# Fitting a nanobody to an acidic, leucine-studded surface

How do you grip a surface where acids sit beside greasy side chains? Our target, a PKD domain-containing protein from Promicromonosporaceae, poses this problem. Covering its leucines can pay off, but burying its carboxylates costs energy unless they find polar partners.

All structures and binding outcomes here are computed, with no experiment behind them.

Target: MTCAELGGELDSLSGIVTAQGACPEGTDVAEITMPCEEGEYALDALWVQRVRDDGSYDEAEQLTDDECITPADLAAQARREFKTMKIEAPVATMQGNPPMIVNVHYPAYTSATAQDRTVTLLGVPVVIRADPAEFTWNFDDPYSGGDTLTTTDPGRPWHEGDPTPDKSWVGHTYSRLGTPGEDAGTAVDDNGNAYRTGVAVALTTTWQGRFRVQGTSTWTDIPGTITTTSTTGPTTVTEARTRLVCDDLDGNTVC

Starting nanobody: DVQLVESGGGLVQPGGSLRLSCAASGFTISILVMGWFRQAPGKEREFIGSIRWFKGKTFYAVSEKGRFTISRDNSKNTLYLQMNSLRPEDTAVYYCAALVFRDSKYPLYWGQGTLVTVSS

Here is the predicted structure of the unmutated complex.
């Protein structure tokens, strides 16, 4: 079997075909399996073989030895791939039916998970993983303290039977809405209650990278981070409490 | 694509020394191996030796007699050939080559060559 039959390509300038592995067939190479450590890749020797003018092949000549490729050998290229990795931004959720009510703590959460990309680096198949490492929420609240939260906790949804959410939950409490007539988006309803429109919550997710040679179990950290941004749709925050039916403030049906 | 530019060739007396350089540019992150070849007048292109780009392990043609040394500087993307004890039969055009992995293939890129003349 010639180097061309092993998938080598002819270089038209030199008349040389190169291939990886045992090329040509029948080469008397004692197979000394070079043991590579866990996490490494056994990269085979490269061979060249000149094609003569009559289409026949010269004796193959070894271009390189075989070699164990380590994660350290791949690190710069893995970092380049991670920095350009397209990561799907996780969905950000602020739990509660609009409008949101002042002095109520609304849970915020996301379900970010690791995202993988398989690439070949220098002839070595590699898995690059982006892990969600940190979450920074901006609750779009310039009037109340604590409108920015940075945490490693992705939050959780509230369900019936849970305690009423308080400030121990990932989330936010809007307590002040700005001054109607002075602050953009803040107005007064027909009953004199302040409300603020256009409130949009943003989540910045910080991703850390690691990679491994495909088929191995050893992960190597990639220095640096990348980020994604998710937003909720705009909503309204009001100091008015709204009842489900036409009633006064006592819950009695007044229709 | 990778672009390769050789330099350092010229006229030298027998017994002298020269150091050839090959600067790589372009898509160099995918270079697996770089190597030196030469072509004497009326002869076929001949392999001298190679270097695994990232680990720096050298490999020399079986016919190489130990007068030539291959090295590289990764910070400058530059391959070197140190030639000592030069003889008139070393007169040739010296070529730099880069073996690249791209699109599941192993294309070989060449420089334009640099002439070395060894004569008294």
């Amino acid at each position: 079997m010639t180097c061309a039959e092993l998938g080598g390509e002819l270089d038209s300038l030199s008349g040389i075909v190169t291939a990886q592995g045992a090329c040509p067939e029948g080469t008397d190479v004692a197979e000394i399996t070079m043991p590579c450590e866990e996490g490494e890749y056994a990269l085979d020797a490269l061979w060249v073989q000149r094609v003569r003018d009559d289409g026949s092949y010269d004796e193959a000549e070894q271009l390189t030895d075989d070699e164990c490729i380590t994660p350290a050998d791949l690190a710069a290229q893995a970092r380049r791939e991670f920095k350009t990795m397209k990561i799907e931004a996780p969905v950000a959720t602020m739990q509660g039916n609009p409008p949101m009510i002042v002095n109520v703590h609304y849970p915020a959460y996301t379900s970010a998970t690791a995202q993988d990309r398989t690439v070949t680096l220098l002839g070595v198949p590699v898995v690059i993983r982006a892990d969600p490492a940190e979450f920074t929420w901006n609750f779009d609240d310039p009037y109340s303290g604590g409108d920015t939260l940075t945490t490693t906790d992705p939050g959780r949804p509230w369900h019936e039977g849970d305690p009423t959410p308080d400030k121990s939950w990932v989330g936010h409490t809007y307590s002040r809405l700005g001054t109607p007539g002075e602050d953009a988006g803040t107005a007064v309803d027909d009953n004199g209650n302040a409300y603020r429109t256009g409130v949009a919550v943003a989540l910045t997710t910080t991703w850390q990278g690691r990679f491994r040679v495909q088929g191995t179990s050893t992960w190597t950290d990639i220095p640096g981070t990348i980020t994604t941004t998710s937003t909720t749709g705009p909503t309204t925050v009001t100091e008015a409490r709204t009842r489900l039916v036409c009633d006064d403030l006592d819950g009695n049906t007044v229709c | 694509d990778v672009q390769l530019v050789e330099s350092g060739g010229g006229l030298v007396q027998p017994g002298g020394s020269l150091r050839l350089s090959c600067a790589a540019s372009g898509f160099t992150i995918s270079i697996l191996v770089m190597g030196w070849f030469r072509q004497a007048p009326g002869k076929e292109r001949e392999f001298i030796g190679s270097i695994r780009w990232f680990k720096g392990k050298t490999f020399y043609a079986v016919s190489e007699k130990g007068r030539f040394t291959i090295s590289r500087d990764n910070s400058k993307n530059t391959l070197y050939l140190q030639m000592n004890s030069l003889r008139p039969e070393d007169t040739a055009v010296y070529y730099c080559a880069a073996l690249v992995f791209r699109d599941s293939k192993y294309p070989l890129y060449w420089g334009q060559g640099t002439l070395v003349t060894v004569s008294s």

Numbering is sequential along each chain, not an antibody scheme. Every replacement is in the nanobody, whose binding loops are CDR1, CDR2 and CDR3; target residues are flagged as such. Each variant is built from and compared with the current lead, initially the starting nanobody.

## Variant 1

Do tryptophan in place of Ile29 and isoleucine in place of Leu32 make association less stable?

Result: Yes, predicted association weakens. In CDR1, Ile29 rests against the target's helical Gln77 and Arg80, and Leu32 against its Leu122. The variant cannot be placed reliably; both replacements are hydrophobic, so shape may be the issue.

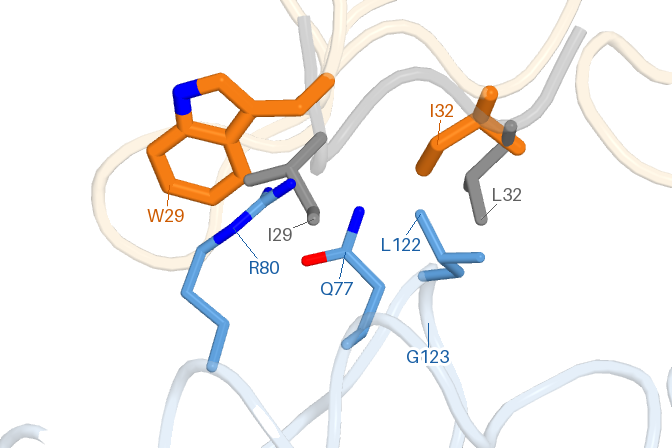
Tryptophan 29 and isoleucine 32 (orange) replace the old side chains (gray) near target Gln77, Arg80 and Leu122 (blue). The close-ups each come from a single predicted structure, whose polar contacts are dashed; only those that persist from model to model count as bonds in the text.

## Variant 2

What's the binding outcome of isoleucine in place of Leu32, histidine in place of Lys55 and serine in place of Phe59?

Result: A large predicted reduction, with no dependable pose. Histidine may not sustain Lys55's salt bridge to target Glu67, and serine is probably too small to cover target Gln62 through Asp65 as Phe59 does.

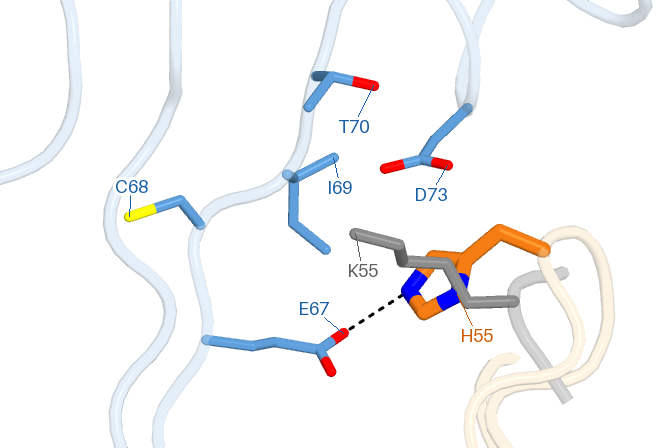
Histidine replaces Lys55 near target Glu67 and Asp73.

## Variant 3

How do serine in place of Val33 and asparagine in place of Lys105 affect the bound state?

Result: The modelled complex is greatly destabilised, its geometry uncertain. In the current lead, Val33 touches target Thr64, and Lys105 forms a salt bridge with target Glu9 that neutral asparagine cannot make.

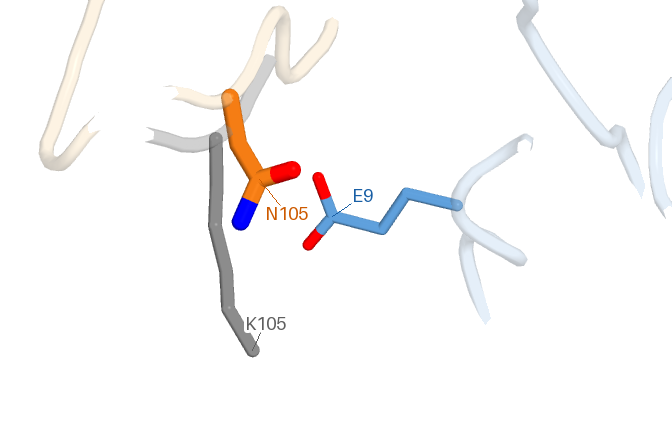
Asparagine replaces Lys105 near target Glu9.

## Variant 4

Is association less stable with tyrosine, valine and asparagine in place of Ile29, Phe59 and Lys105, respectively?

Result: Yes, far less in the prediction, and no clear pose emerges. Losing the ring over target Gln62 through Asp65 and the charge facing target Glu9 may both contribute.

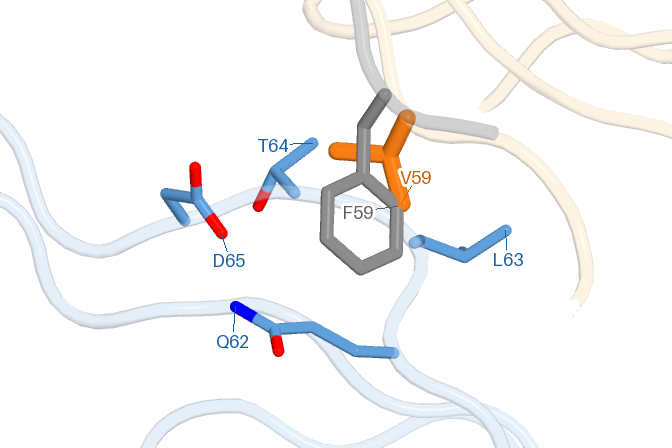
Valine replaces Phe59 near target Gln62 through Asp65.

## Variant 5

What comes of lysine, arginine and glycine in place of Ser50, Lys55 and Phe59?

Result: A large drop in expected binding, leaving placement unresolved. Ser50 hydrogen-bonds to the backbone of target Leu63, where lysine may not fit, and glycine removes the ring covering that same loop.

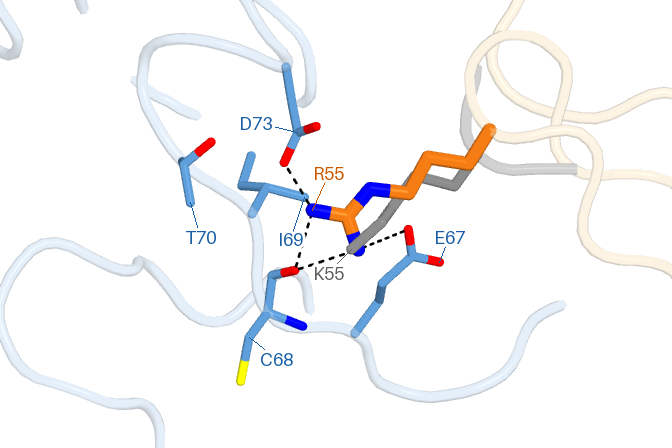
Arginine replaces Lys55 near target Glu67 and Asp73.

## Variant 6

How does the complex respond to glutamate in place of Ile29 and proline in place of Ser50?

Result: It is predicted to be destabilised. Proline lacks the hydroxyl that meets target Leu63, and glutamate swaps greasy helix packing for charge, though without a trustworthy pose these remain guesses at the cause.

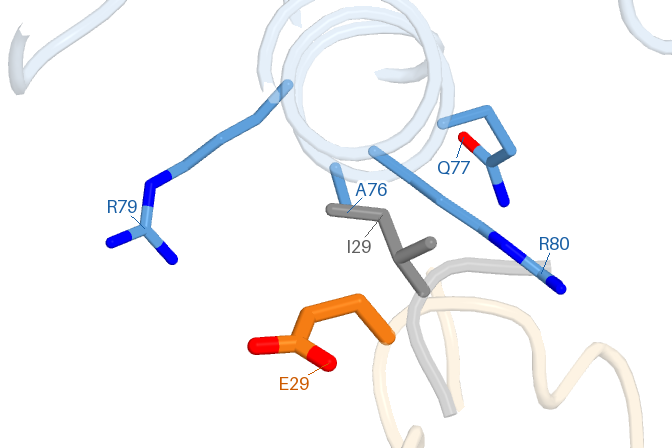
Glutamate replaces Ile29 near target Gln77 and Arg80.

## Variant 7

Do leucine, aspartate and isoleucine in place of Val33, Ser50 and Leu108 weaken association?

Result: Yes, computed stability falls, and the orientation is uncertain. Leu108 only grazes target Asp11, whereas Val33 and Ser50 meet target Thr64 and Leu63, where added bulk or negative charge may be unwelcome.

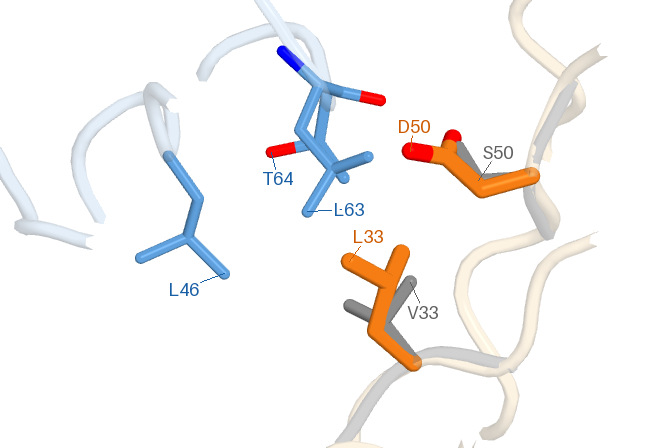
Leucine 33 and aspartate 50, overlaid on the current lead's pose, near target Leu63 and Thr64.

## Variant 8

What's the outcome of leucine, tryptophan and arginine in place of Ser30, Leu99 and Lys105?

Result: A large predicted improvement, making this the current lead. Leu99 in CDR3 lay against target Thr18 and Leu46; tryptophan meets target Thr18 and Leu63 and hydrogen-bonds to the threonine. A broad ring with a polar NH plausibly suits this mixed patch, though its effect is not isolated. Arg105 keeps the bridge to target Glu9, while Leu30 only brushes the target.

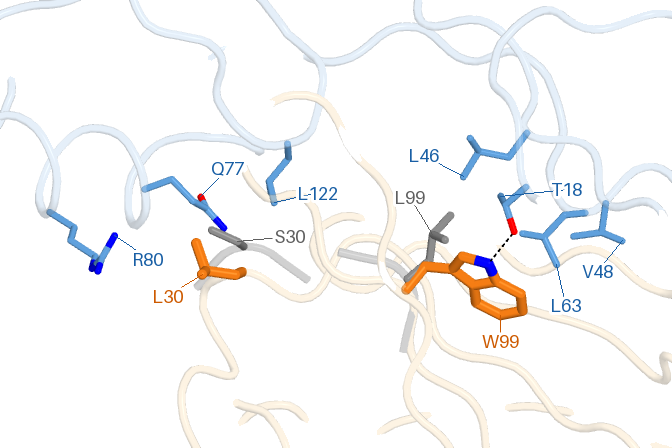
Tryptophan 99 and leucine 30 with target Thr18, Leu63, Arg80 and Leu122.

## Variant 9

How do asparagine, methionine and valine in place of Ile29, Leu32 and Trp99 affect the bound state?

Result: It is destabilised in the model. Valine loses the hydrogen bond to target Thr18, asparagine covers less of the helix, and framework Glu44 loses its bridge to target Arg50. Methionine still reaches target Leu122.

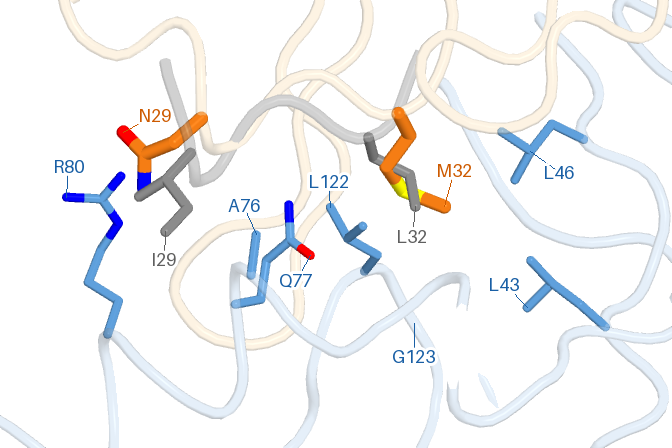
Asparagine 29 and methionine 32 near target Gln77, Arg80 and Leu122.

## Variant 10

Do valine in place of Ile29 and tyrosine in place of Phe54 make association less stable?

Result: Yes, predicted stability falls sharply. Valine loses target Ala76 and Arg80; tyrosine keeps target Leu122 but loses its Ile69 and Asp73. Even conservative replacements can apparently disturb the fit.

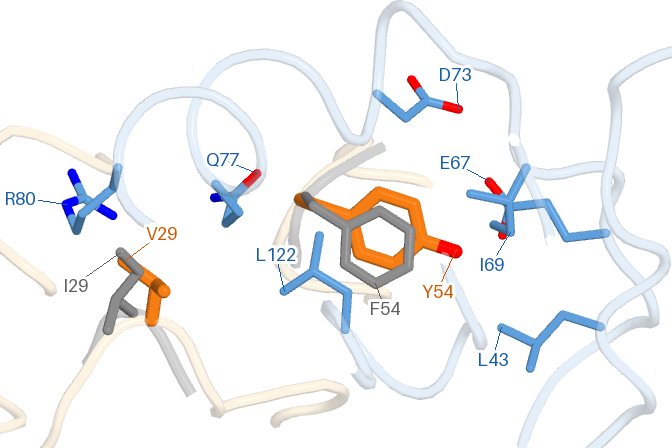
Tyrosine 54 and valine 29 with target Ile69, Asp73 and Gln77.

## Variant 11

What follows from aspartate in place of Leu30 and histidine in place of Lys57?

Result: An improvement in expected binding, and both carry forward into the current lead. Aspartate turns a glancing contact with target Arg80 into a salt bridge. Histidine trades lysine's bridge to target Asp65 for packing and a hydrogen bond with target Glu67. Either could drive the gain.

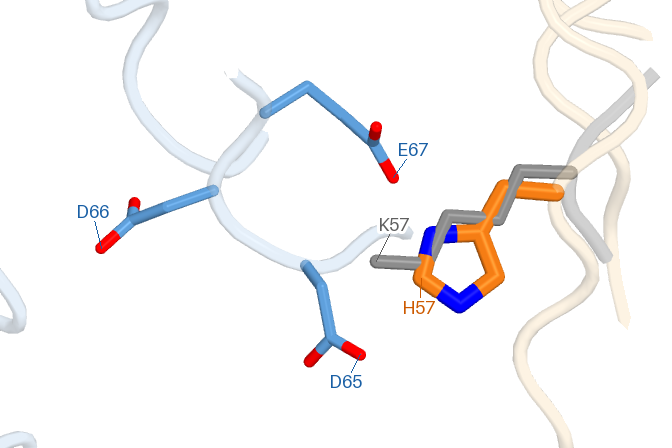
Histidine replaces Lys57 near target Asp65 and Glu67.

## Variant 12

How does the complex fare with valine in place of Ile31 and methionine in place of Phe101?

Result: Its modelled stability is essentially unaltered, so the current lead stays. Position 31 hardly engages the target. Methionine loses target Thr120 and Gly123 but retains its Leu122, which may suffice.

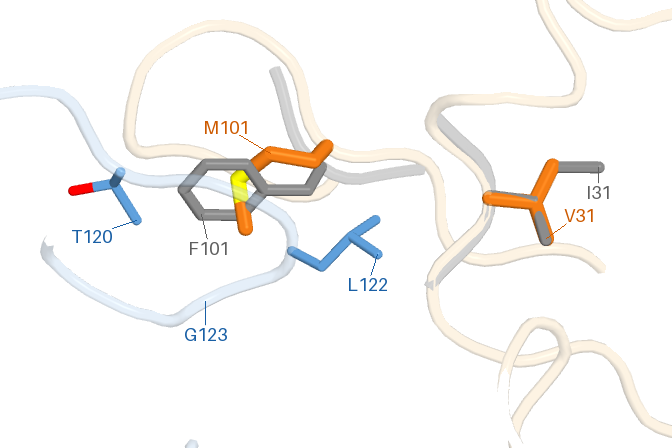
Methionine 101 and valine 31 near target Thr120 and Leu122.

## Variant 13

Is association weaker with tyrosine, tryptophan and tyrosine in place of Ile29, Ser50 and Arg52?

Result: Yes, it is predicted to be much weaker, with no credible pose. Arg52 hydrogen-bonds to target Thr64 and the backbone of target Asp44 and Asp65. Tyrosine is unlikely to reproduce that network, and the other rings may crowd the interface.

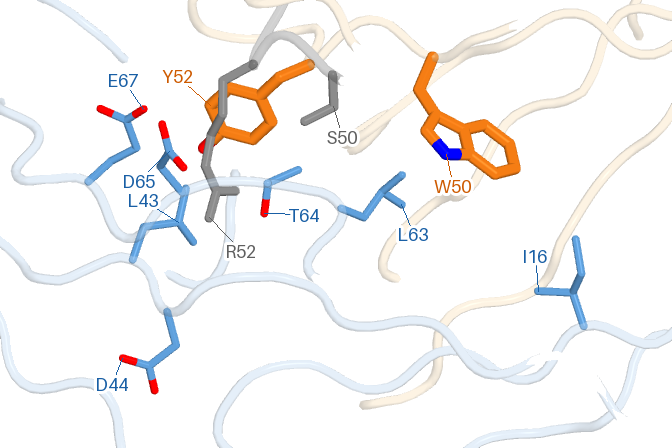
Tyrosine 52 and tryptophan 50 near target Asp44, Leu63 and Thr64.

## Variant 14

What's the outcome of aspartate, leucine and tyrosine in place of Ile29, Trp99 and Phe101?

Result: A large reduction in computed binding. Aspartate nearly leaves the helix, and leucine gives up the hydrogen bond to target Thr18. Tyrosine bonds to the backbone of target Thr120 but loses phenylalanine's packing.

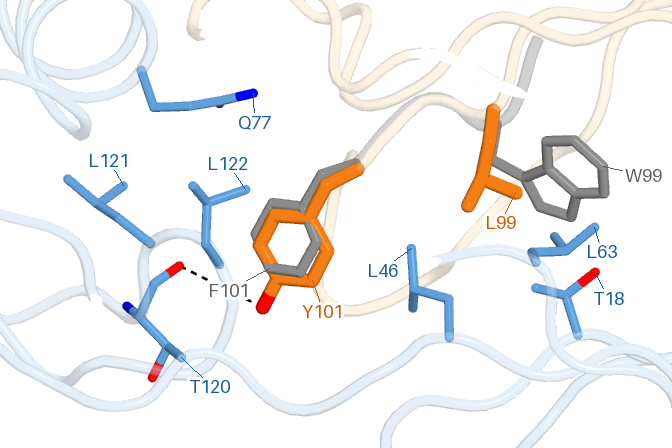
Tyrosine 101 and leucine 99 with target Thr18, Leu46 and Thr120.

## Variant 15

How do serine, tyrosine and asparagine in place of Asp30, Arg105 and Tyr106 affect the bound state?

Result: The prediction shows it destabilised. Salt bridges to target Arg80 and Glu9 disappear, and asparagine only skims target Gln20, where Tyr106 rested. New contacts elsewhere apparently cannot compensate.

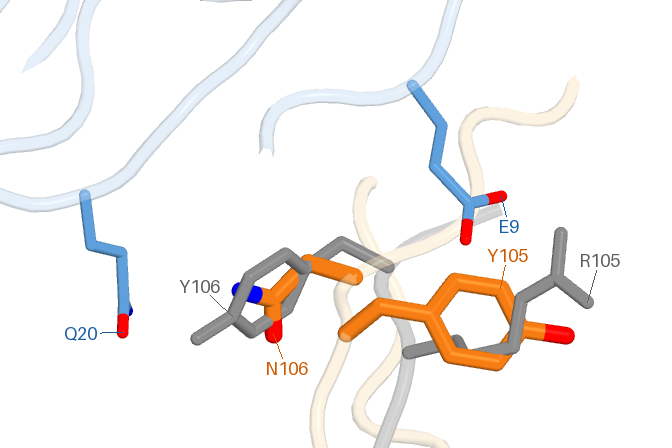
Asparagine 106 and tyrosine 105 near target Glu9 and Gln20.

## Variant 16

Do leucine in place of Phe54 and histidine in place of Phe59 loosen association?

Result: No, predicted stability is about the same, and the current lead is kept. Leucine still touches target Asp73 and Leu122. Histidine preserves most of the ring's packing and hydrogen-bonds to target Asp65 and the backbone of target Gln62.

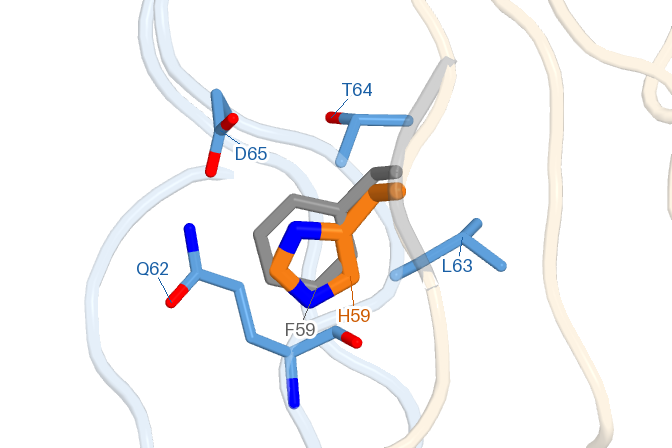
Histidine replaces Phe59 near target Gln62 through Asp65.

## Variant 17

What comes of leucine, asparagine and asparagine in place of Phe101, Ser104 and Tyr106?

Result: A reduction in modelled binding. Leucine loses target Leu122 and Gly123, while Asn106 loses the backbone hydrogen bond to target Glu9 and most contact with target Gln20. Ser104 was already peripheral. Ile29 also lets go of the helix.

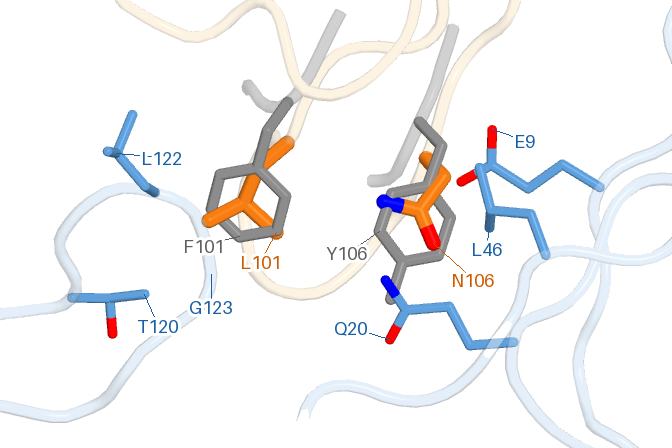
Asparagine 106 and leucine 101 with target Glu9, Gln20 and Leu122.

## What this target wants

The best design is variant 11, which differs from the start by Asp30, His57, Trp99 and Arg105. Its predicted binding is far better, with moderate confidence in the interface.

Final nanobody: DVQLVESGGGLVQPGGSLRLSCAASGFTIDILVMGWFRQAPGKEREFIGSIRWFKGHTFYAVSEKGRFTISRDNSKNTLYLQMNSLRPEDTAVYYCAAWVFRDSRYPLYWGQGTLVTVSS

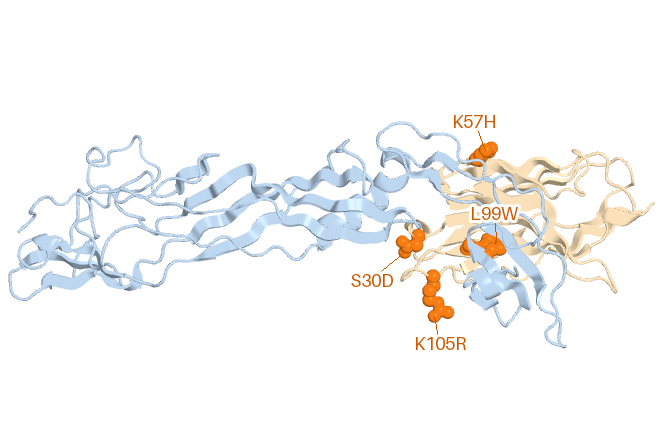
The final complex, with the target pale blue, the nanobody pale orange and side chains that differ from the start as orange spheres.

Because replacements come in groups, preferences at single positions are inferences. The predictions favor hydrophobic cover combined with hydrogen bonding: Trp99 against target Thr18 and Leu63, and a ring at position 59, phenylalanine or histidine, along target Gln62 through Asp65. Small Ser50 and hydrogen-bonding Arg52 secure that same loop.

They also favor Ile29 against the helix, Tyr106 against target Gln20, and nonpolar side chains at 32, 54 and 101 that reach target Leu122. Charged target residues want partners: Asp30 for target Arg80, arginine or lysine at 105 for target Glu9, and Lys55 and His57 for target Asp73 and Glu67.

The predictions argue against replacing Ile29 or Ser50, shrinking positions 59, 99 or 106 substantially, adding a hydroxyl to Phe54 or Phe101, and removing the positive charge at 105.